# Fitting a minibinder to a Pedobacter protein

The binder covers a mostly helical patch of its target, where small alanine side chains lie among aromatic rings and polar groups. The target is a cyclic nucleotide-binding domain-containing protein from Pedobacter, possibly just one domain of it, and the binder is a 93-residue minibinder. All structures and binding effects described here are computed, not measured.

Target sequence: MEKERLFNIFSQYHPVSEALKAYMNTVLVKEYGAKGQQLIKAGQIPANCWFMAKGSARVYVNSPPQQITTWYWHADQIIHAHSGFPGQTPTDENIELLEDSTLFSLAYSAIPQLIRLFPAFYQIEAGLKEVQQYNLSEQTTELKEDVCKRFVRLSGRFPSRMNENCKRDIAAYLGVTPDILCPLTT

Starting design: MEWIKEKIIEAIEEIFEEVIEEEGKDGAKLYVEDMEDFNEEQKKQFIEFALESVIEEFGLDEDIKDEIKEDIKEIINKLDEIIEEFKELLEEE

Predicted structure:
């Protein structure tokens, strides 16, 4: 049943045939990841993407002496490196699980064959890419708005599971101290 | 048990017929050729999808999955036969 939520996401972009579902069942690999586990390390070519059935993750880049959190992934999202995955080049991103998570892994190498077998999967992939580009554009726009507006908009993307660790990471993402966020979350 | 195995085979055949209907003979040929290269685990996963479809369609208990494990090799052999049959069908004319 966990994979059915993935297929429901796909269906937003194109109807998903039983043949496509059956094939996906043979190429998706169920994985269990522990809190703190690295899915992707900077400098590597990101060979996989994941559907997060349960859990959460953060994306960060190294800017010595700091680590800068740039993104969050949550359950019912498809996780991938924003840089390096589409072109299969080394990424500057690290992806770290924030809690024990259940994932379904898809190798990048499977995507061309999926499109070859199922032209409809091209529509699904295109739709997913368009949403990614919109979300990245929203992040850029948010840097020009005051903290209150940015926090409210951002918190709508991260449901009520937000905890103090997430608040600290969100403060880093917004370029502010966590103390600024405390009055906004009470 | 024999009834459930028959329904699994029927579900698999329906998937192949769907590929022919939706993707044409050329698309179905690609699908079948790709499945010929499946390892045993991939074939098991394909059969598990078909079994889940049967369980949902007929309101069966999930315990059926454990019972089918004993027959999985037989069902893989049937899947291989179906793959070959469709391969031959798609090669004709």
């Amino acid at each position: 049943m966990e994979k059915e939520r993935l297929f429901n996401i796909f269906s937003q972009y194109h109807p998903v045939s039983e043949a496509l579902k059956a094939y996906m069942n043979t190429v998706l690999v169920k994985e269990y990841g522990a809190k703190g586990q690295q899915l992707i390390k900077a400098g590597q070519i990101p060979a996989n993407c994941w559907f997060m059935a349960k859990g959460s993750a953060r994306v960060y880049v190294n800017s010595p002496p700091q680590q800068i959190t740039t993104w969050y992934w949550h359950a019912d999202q498809i996780i991938h490196a924003h840089s390096g995955f589409p072109g299969q080049t080394p990424t500057d991103e690290n992806i770290e699980l924030l809690e024990d998570s259940t994932l379904f892994s898809l190798a990048y190498s499977a995507i061309p064959q999926l499109i070859r077998l199922f032209p409809a999967f091209y529509q699904i992939e295109a739709g997913l890419k368009e949403v990614q580009q919109y979300n990245l554009s929203e992040q850029t726009t948010e840097l020009k708005e005051d903290v209150c507006k940015r926090f409210v908009r951002l918190s709508g993307r991260f449901p009520s599971r937000m905890n103090e660790n997430c608040k600290r990471d969100i403060a880093a993402y917004l370029g502010v101290t966590p103390d600024i966020l405390c009055p906004l979350t009470t | 048990m024999e009834w459930i195995k028959e329904k699994i085979i029927e579900a698999i055949e329906e998937i192949f017929e769907e590929v022919i209907e939706e993707e044409g003979k050329d698309g179905a040929k690609l699908y079948v050729e790709d499945m010929e290269d499946f390892n045993e685990e991939q074939k098991k996963q394909f059969i598990e999808f078909a079994l889940e479809s049967v369980i949902e369609e007929f309101g069966l208990d999930e315990d059926i999955k454990d019972e089918i494990k004993e027959d999985i090799k037989e069902i893989i052999n049937k899947l291989d036969e179906i793959i070959e049959e469709f391969k031959e069908l798609l090669e004709e004319e």

Each variant is made from the best design so far and compared with it. Substitutions are always in the binder.

## 1. Positions 30 and 31

What happens when Leu30 to Phe and Tyr31 to Met enter the second helix? The pair is predicted to be very damaging. Originally, Leu30 rests against target Arg116, while Tyr31 touches target Ala19 and Phe118 and hydrogen-bonds to the Ala19 backbone. The variant has no reliable modelled placement, so neither substitution can be singled out.

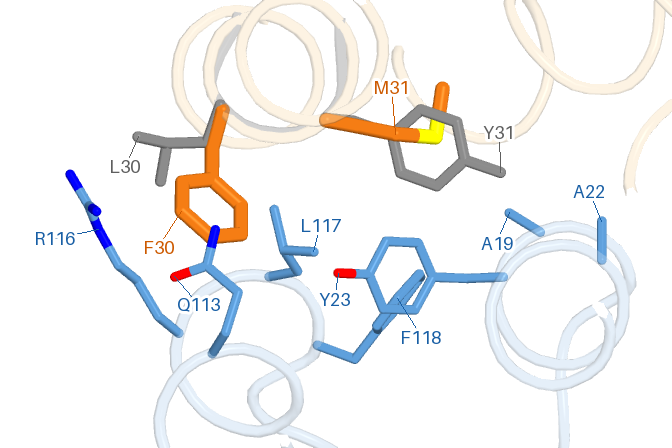
Leu30 to Phe and Tyr31 to Met, overlaid on the earlier pose near target Ala19, Arg116 and Phe118, with old side chains gray, new ones orange and target residues blue. Each close-up shows one of several predicted models, with close polar atoms joined by dashes; the discussion ignores those that don't recur across predictions.

## 2. Positions 46 and 49

How does the third helix respond to Phe46 to Val and Phe49 to Leu? This variant underperforms badly in silico. Phe46 covers target Ala22 and Thr26, and Phe49 covers target Lys21, Ala22 and Asn25. With both rings gone, the binder cannot be placed confidently, perhaps because smaller side chains cover too little of that helix.

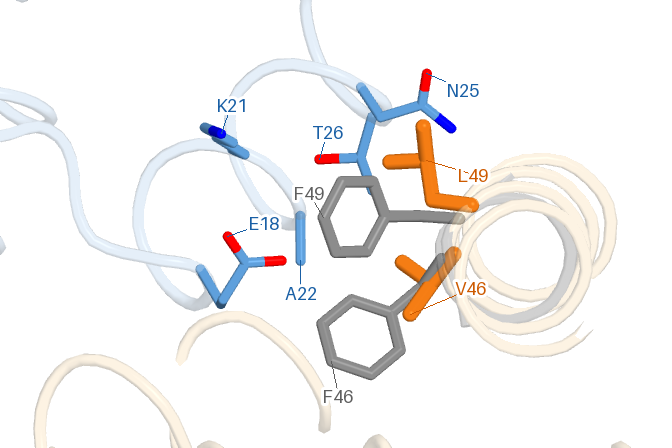
Phe46 to Val and Phe49 to Leu, overlaid on the earlier pose beside target Lys21, Ala22, Asn25 and Thr26.

## 3. Positions 34 and 49

What about Asp34 to Ser with Phe49 to Asp? Together they are expected to hurt greatly. Asp34, in the second helix, hydrogen-bonds to target Tyr23 and Gln113. Serine has less reach, and aspartate at 49 would put a negative charge near target Glu18. Either could matter, but no dependable complex emerges to show which.

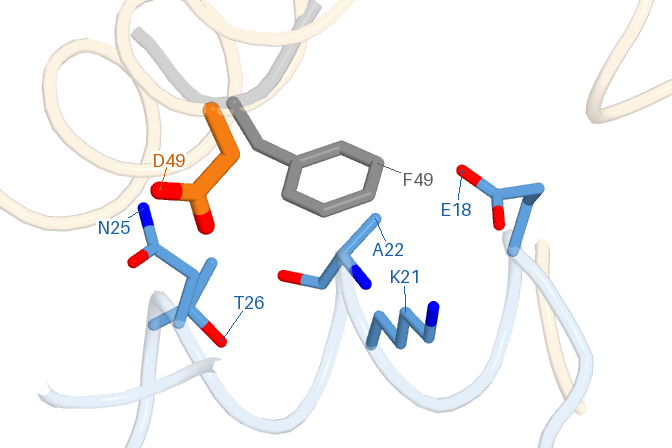
Phe49 to Asp, overlaid on the earlier pose near target Glu18, Lys21 and Ala22.

## 4. Positions 15 and 22

In the first helix, what do Ile15 to Leu and Glu22 to His do? They are predicted to be strongly deleterious. Ile15 touches target Ala19, whereas Glu22 has no steady partner. The variant's placement is uncertain, and these sparse contacts do not explain so large a drop.

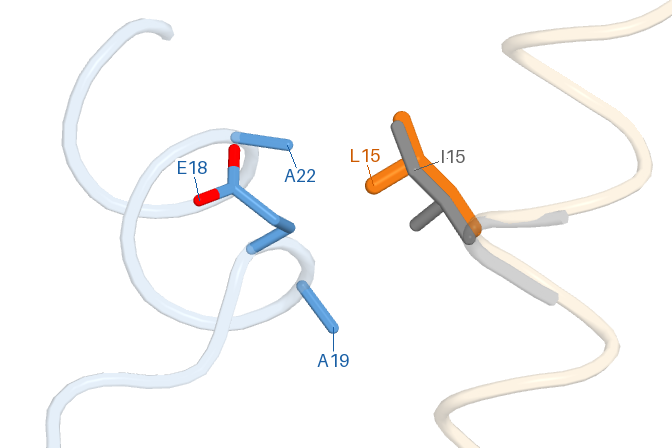
Ile15 to Leu beside target Glu18, Ala19 and Ala22.

## 5. Positions 27 and 49

How does Gly27 to Gln fare alongside Phe49 to His? The variant outperforms the starting design in silico, and both substitutions are carried forward. Glycine made no steady contact from the second helix, but Gln27 hydrogen-bonds to the backbone of target Arg116 and Leu117 and touches Pro119. His49 keeps the old ring's contacts and adds a hydrogen bond to target Glu18. Either new polar link may contribute.

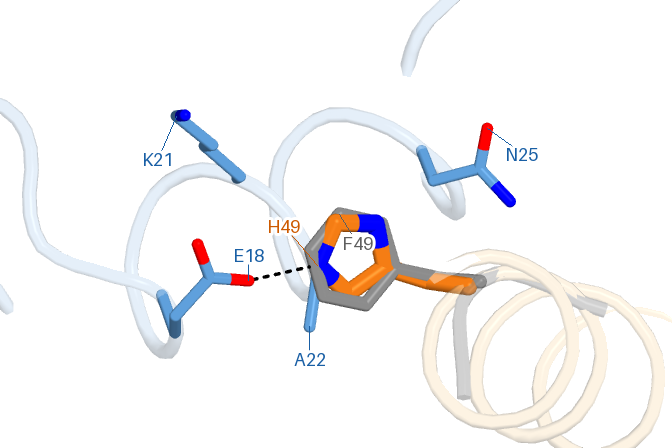
Phe49 to His among target Glu18, Lys21, Ala22 and Asn25.

## 6. Positions 27 and 30

What follows from Gln27 to Leu and Leu30 to Ile? The predicted damage is large, and the model finds no convincing arrangement. Leucine cannot make glutamine's side-chain hydrogen bonds to the target backbone, and isoleucine, which branches closer to its main chain, may sit differently against target Arg116.

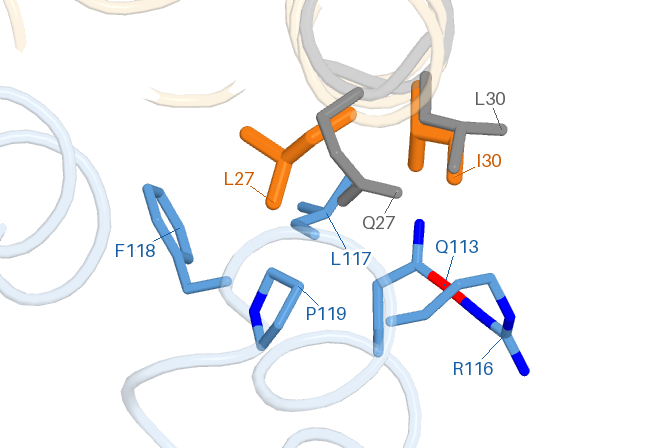
Gln27 to Leu and Leu30 to Ile, overlaid on the earlier pose by target Arg116, Leu117 and Pro119.

## 7. Positions 27 and 45

And with the polar replacements Gln27 to Ser and Gln45 to Glu? These are expected to hurt severely, leaving the binder without a reliable position. Serine is probably too short for the backbone groups that Gln27 reaches. Gln45, in the third helix, touches target Thr26 and bonds through its own backbone to target Asn25, so glutamate would bring a charge to that contact.

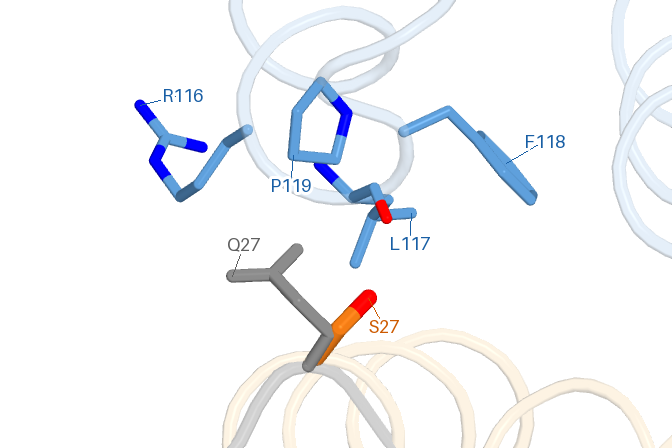
Gln27 to Ser, overlaid on the earlier pose near target Arg116, Leu117 and Pro119.

## 8. Positions 18 and 49

What is the effect of Glu18 to Met with His49 to Tyr? The variant underperforms by a wide margin in silico. Binder Glu18, in the first helix, hydrogen-bonds to the backbone of target Glu18 and Ala19. Methionine merely touches target Glu18, and nearby contacts rearrange, with binder Ile15 and Tyr31 leaving target Ala19. Tyr49 preserves histidine's contacts, which points suspicion toward position 18.

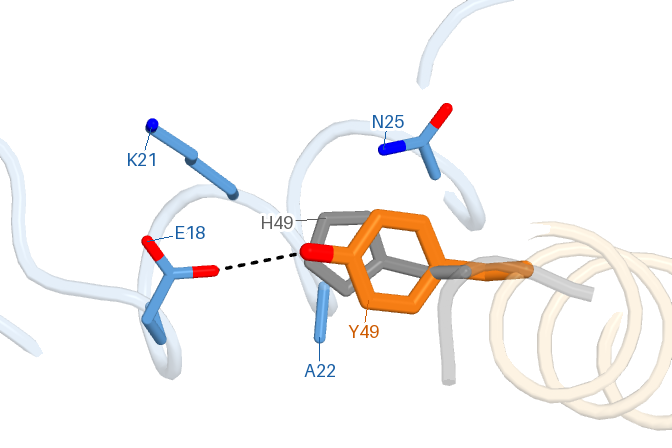
His49 to Tyr beside target Glu18, Lys21, Ala22 and Asn25.

## 9. Positions 30 and 31

How do Leu30 to Gln and Tyr31 to Val compare with the best design so far? They are predicted to be deleterious. Gln30 gains a hydrogen bond to target Arg116, while Val31 touches target Leu117 and Phe118 but gives up Ala19 and Tyr23. The new bond may not compensate for losing a broad ring.

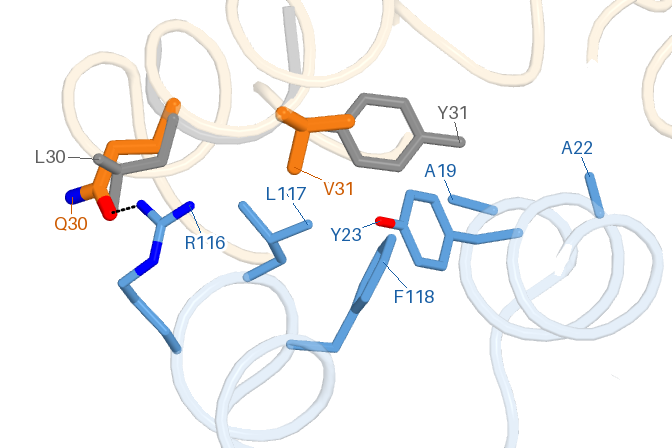
Leu30 to Gln and Tyr31 to Val near target Ala19, Arg116, Leu117 and Phe118.

## 10. Positions 49 and 52

What if His49 to Tyr comes with Glu52 to Val? The pair is predicted to be neutral and is not kept. Tyr49 retains the hydrogen bond to target Glu18 and also rests against that residue. Farther along the third helix, Val52 contacts target Met1, which glutamate only grazed. The extra contact brings no clear predicted gain.

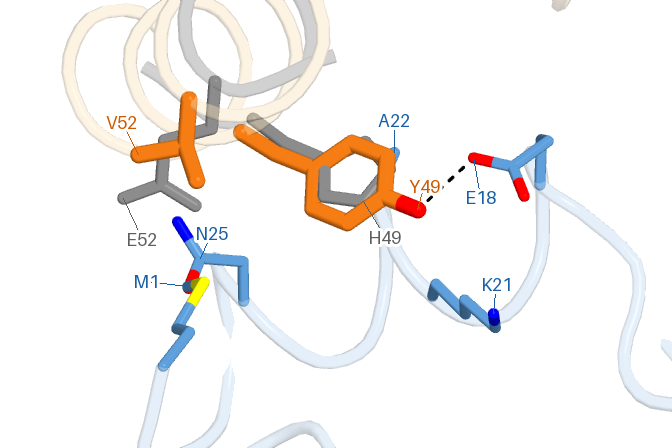
His49 to Tyr and Glu52 to Val with target Met1, Glu18, Lys21 and Asn25.

## 11. Positions 22 and 31

Where do Glu22 to Leu and Tyr31 to Phe lead? They are predicted to be advantageous, and both join the best design so far. Leu22 only brushes target Ser17. Phe31 stays against target Phe118 but loses Tyr23 and Ala19, including the backbone hydrogen bond. That bond therefore seems dispensable here, though the contacts do not explain the improvement.

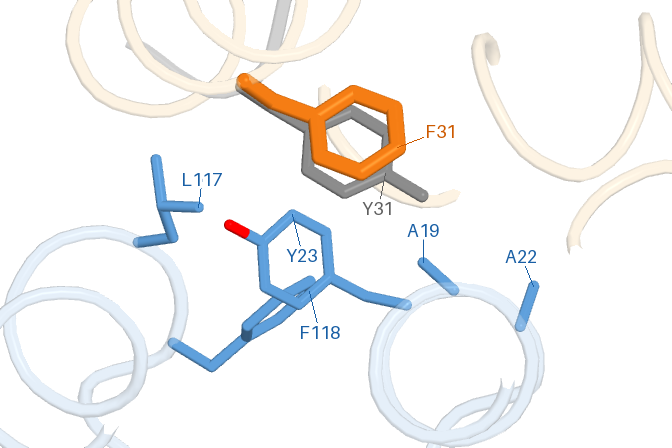
Tyr31 to Phe among target Ala19, Tyr23 and Phe118.

## 12. Positions 18 and 30

How does the design take Glu18 to Ser and Leu30 to Gln? It underperforms sharply in silico. Ser18 loses glutamate's bonds to the target backbone and scarcely reaches Ala19. Gln30 touches target Arg116 and Leu117, but binder Gln27 loses its hydrogen bonds to both. Giving up two separate backbone anchors plausibly accounts for the decline.

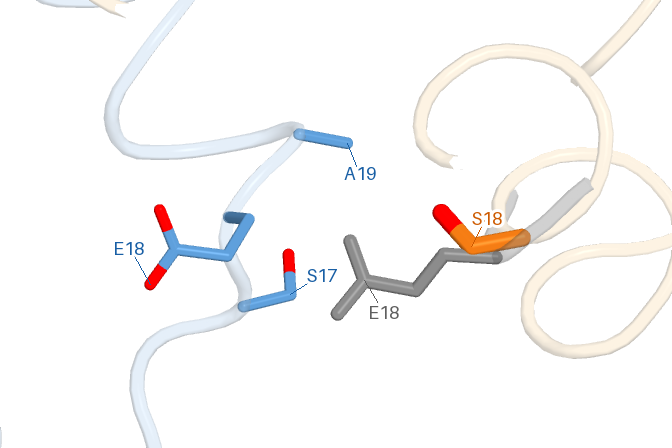
Glu18 to Ser beside target Ser17, Glu18 and Ala19.

## 13. Positions 27 and 49

What do two acidic substitutions, Gln27 to Glu and His49 to Glu, bring? They are predicted to be highly damaging, and no trustworthy complex results. Charged glutamate cannot donate hydrogen bonds as glutamine and histidine can. That may cost the links to the target backbone at Arg116 and Leu117, and to target Glu18.

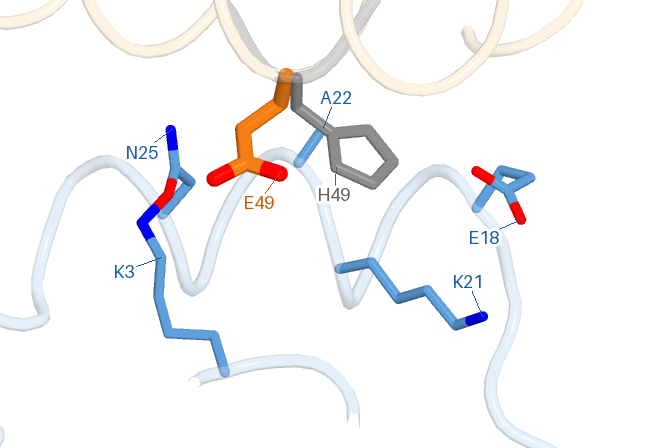
His49 to Glu, overlaid on the earlier pose near target Glu18, Lys21 and Asn25.

## 14. Positions 27 and 49

What happens when His49 to Glu is paired with Gln27 to Ser instead? This too is expected to hurt greatly, and the binding geometry stays unresolved. Serine avoids a charge at 27 but probably falls short of the target backbone, while Glu49 would still face the acidic target Glu18.

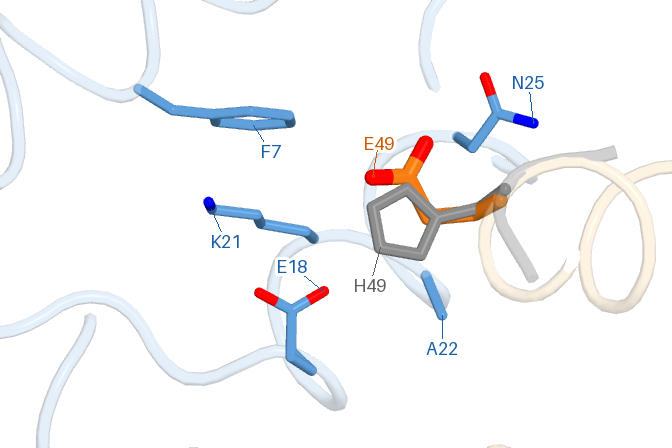
His49 to Glu with target Phe7, Glu18, Lys21 and Asn25.

## 15. Positions 38 and 45

How do Phe38 to Tyr and Gln45 to Glu affect the design? The prediction is strongly deleterious. From a binder loop, Phe38 touches target Tyr23 and Thr26, but tyrosine keeps only Thr26. The binder shifts, and its Asp34 loses hold of target Tyr23. Since Glu45 retains glutamine's contacts, the added hydroxyl is a plausible cause, although the charge cannot be excluded.

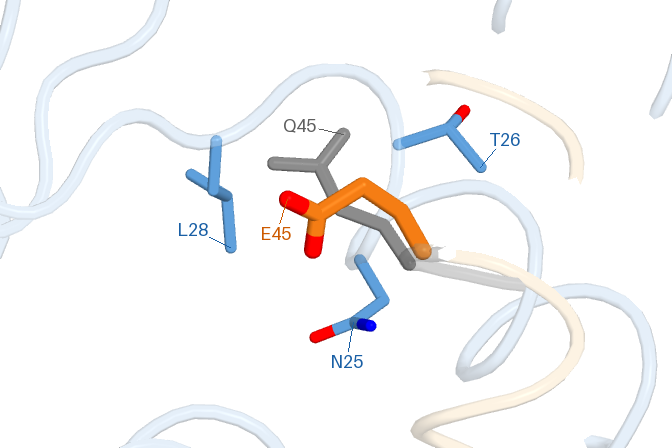
Gln45 to Glu next to target Asn25, Thr26 and Leu28.

## 16. Positions 34 and 49

What comes of Asp34 to Ser together with His49 to Glu? In silico, the variant underperforms heavily. Ser34 still hydrogen-bonds to target Tyr23 and Gln113, though packing against Tyr23 and Leu117 disappears. Glu49 loses histidine's hydrogen bond and lies close to target Glu4 and Glu18, suggesting that repulsion between like charges contributes.

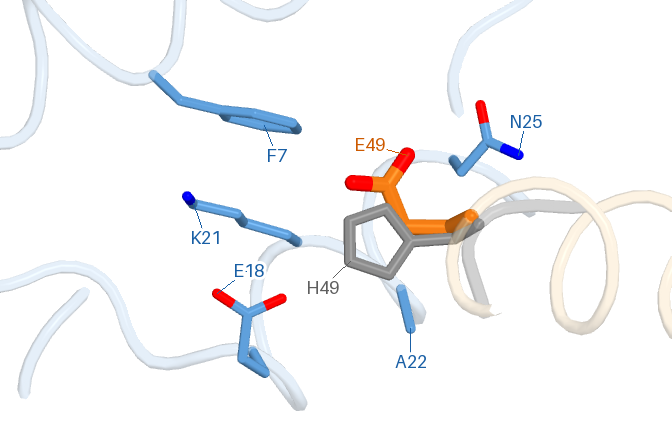
His49 to Glu near target Glu18, Lys21, Ala22 and Asn25.

## 17. Positions 42 and 49

How does Gln42 to Lys combine with His49 to Tyr? The pair is expected to help, and both are kept. Lys42, in the third helix, grazes target Thr26 as glutamine did, and also Val27. Tyr49 maintains the bond to target Glu18 and adds packing against Glu18 and Asn25. Broader coverage may help, but the pairing in variant 10 was neutral, so tyrosine cannot take sole credit.

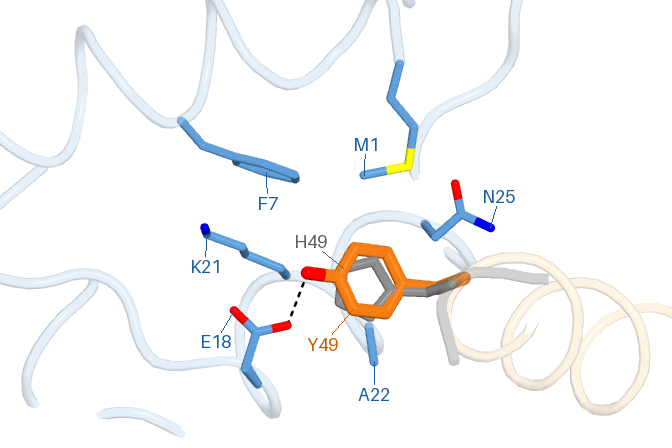
His49 to Tyr among target Glu18, Lys21, Ala22 and Asn25.

## 18. Positions 18 and 38

What results from Glu18 to Asn and Phe38 to Thr? They are predicted to be severely damaging. Asn18 loses the bonds to the target backbone, Thr38 makes no lasting contact, and binder Asp34 loses its bond to target Tyr23. Both replacements appear too short, and, as in variant 15, Phe38 may be needed to keep Asp34 in position.

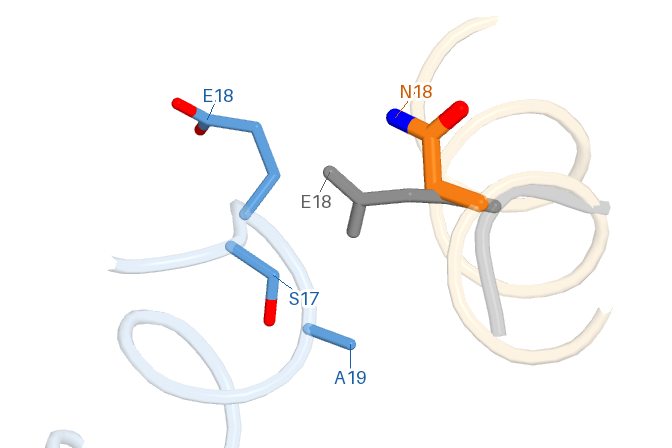
Glu18 to Asn beside target Ser17, Glu18 and Ala19.

## What this surface favors

Variant 17 is the best design overall and far outperforms the start in silico. It carries Glu22 to Leu, Gly27 to Gln, Tyr31 to Phe, Gln42 to Lys and Phe49 to Tyr, and its interface is predicted with confidence.

Final design: MEWIKEKIIEAIEEIFEEVIELEGKDQAKLFVEDMEDFNEEKKKQFIEYALESVIEEFGLDEDIKDEIKEDIKEIINKLDEIIEEFKELLEEE

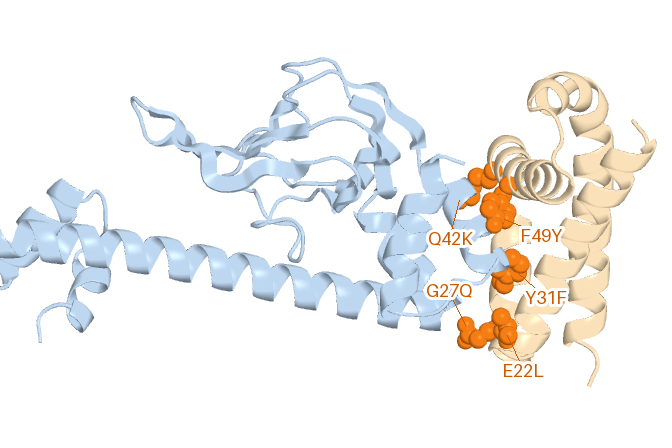
The whole final complex, with the target pale blue, the binder pale orange and side chains that differ from the start as orange spheres.

The predictions favor long polar side chains that reach the target backbone: glutamate at binder position 18 for target Glu18 and Ala19, and glutamine at 27 for target Arg116 and Leu117. Aspartate at 34 adds hydrogen bonds to target Tyr23 and Gln113.

Around these anchors, they favor nonpolar coverage, with binder Ile15 on target Ala19, Leu30 on Arg116, Phe31 on Phe118, Phe38 on Tyr23 and Thr26, and Phe46 on Ala22 and Thr26. Neutral Gln45 lies by target Asn25 and Thr26. Position 49 suits a ring that can also hydrogen-bond to target Glu18, such as tyrosine or histidine.

The predictions argue against acidic residues at 27, 45 and especially 49, short or nonpolar replacements at 18 and 27, and removing the rings at 31, 38, 46 and 49. Because every substitution came with a partner, these preferences for individual positions remain inferences.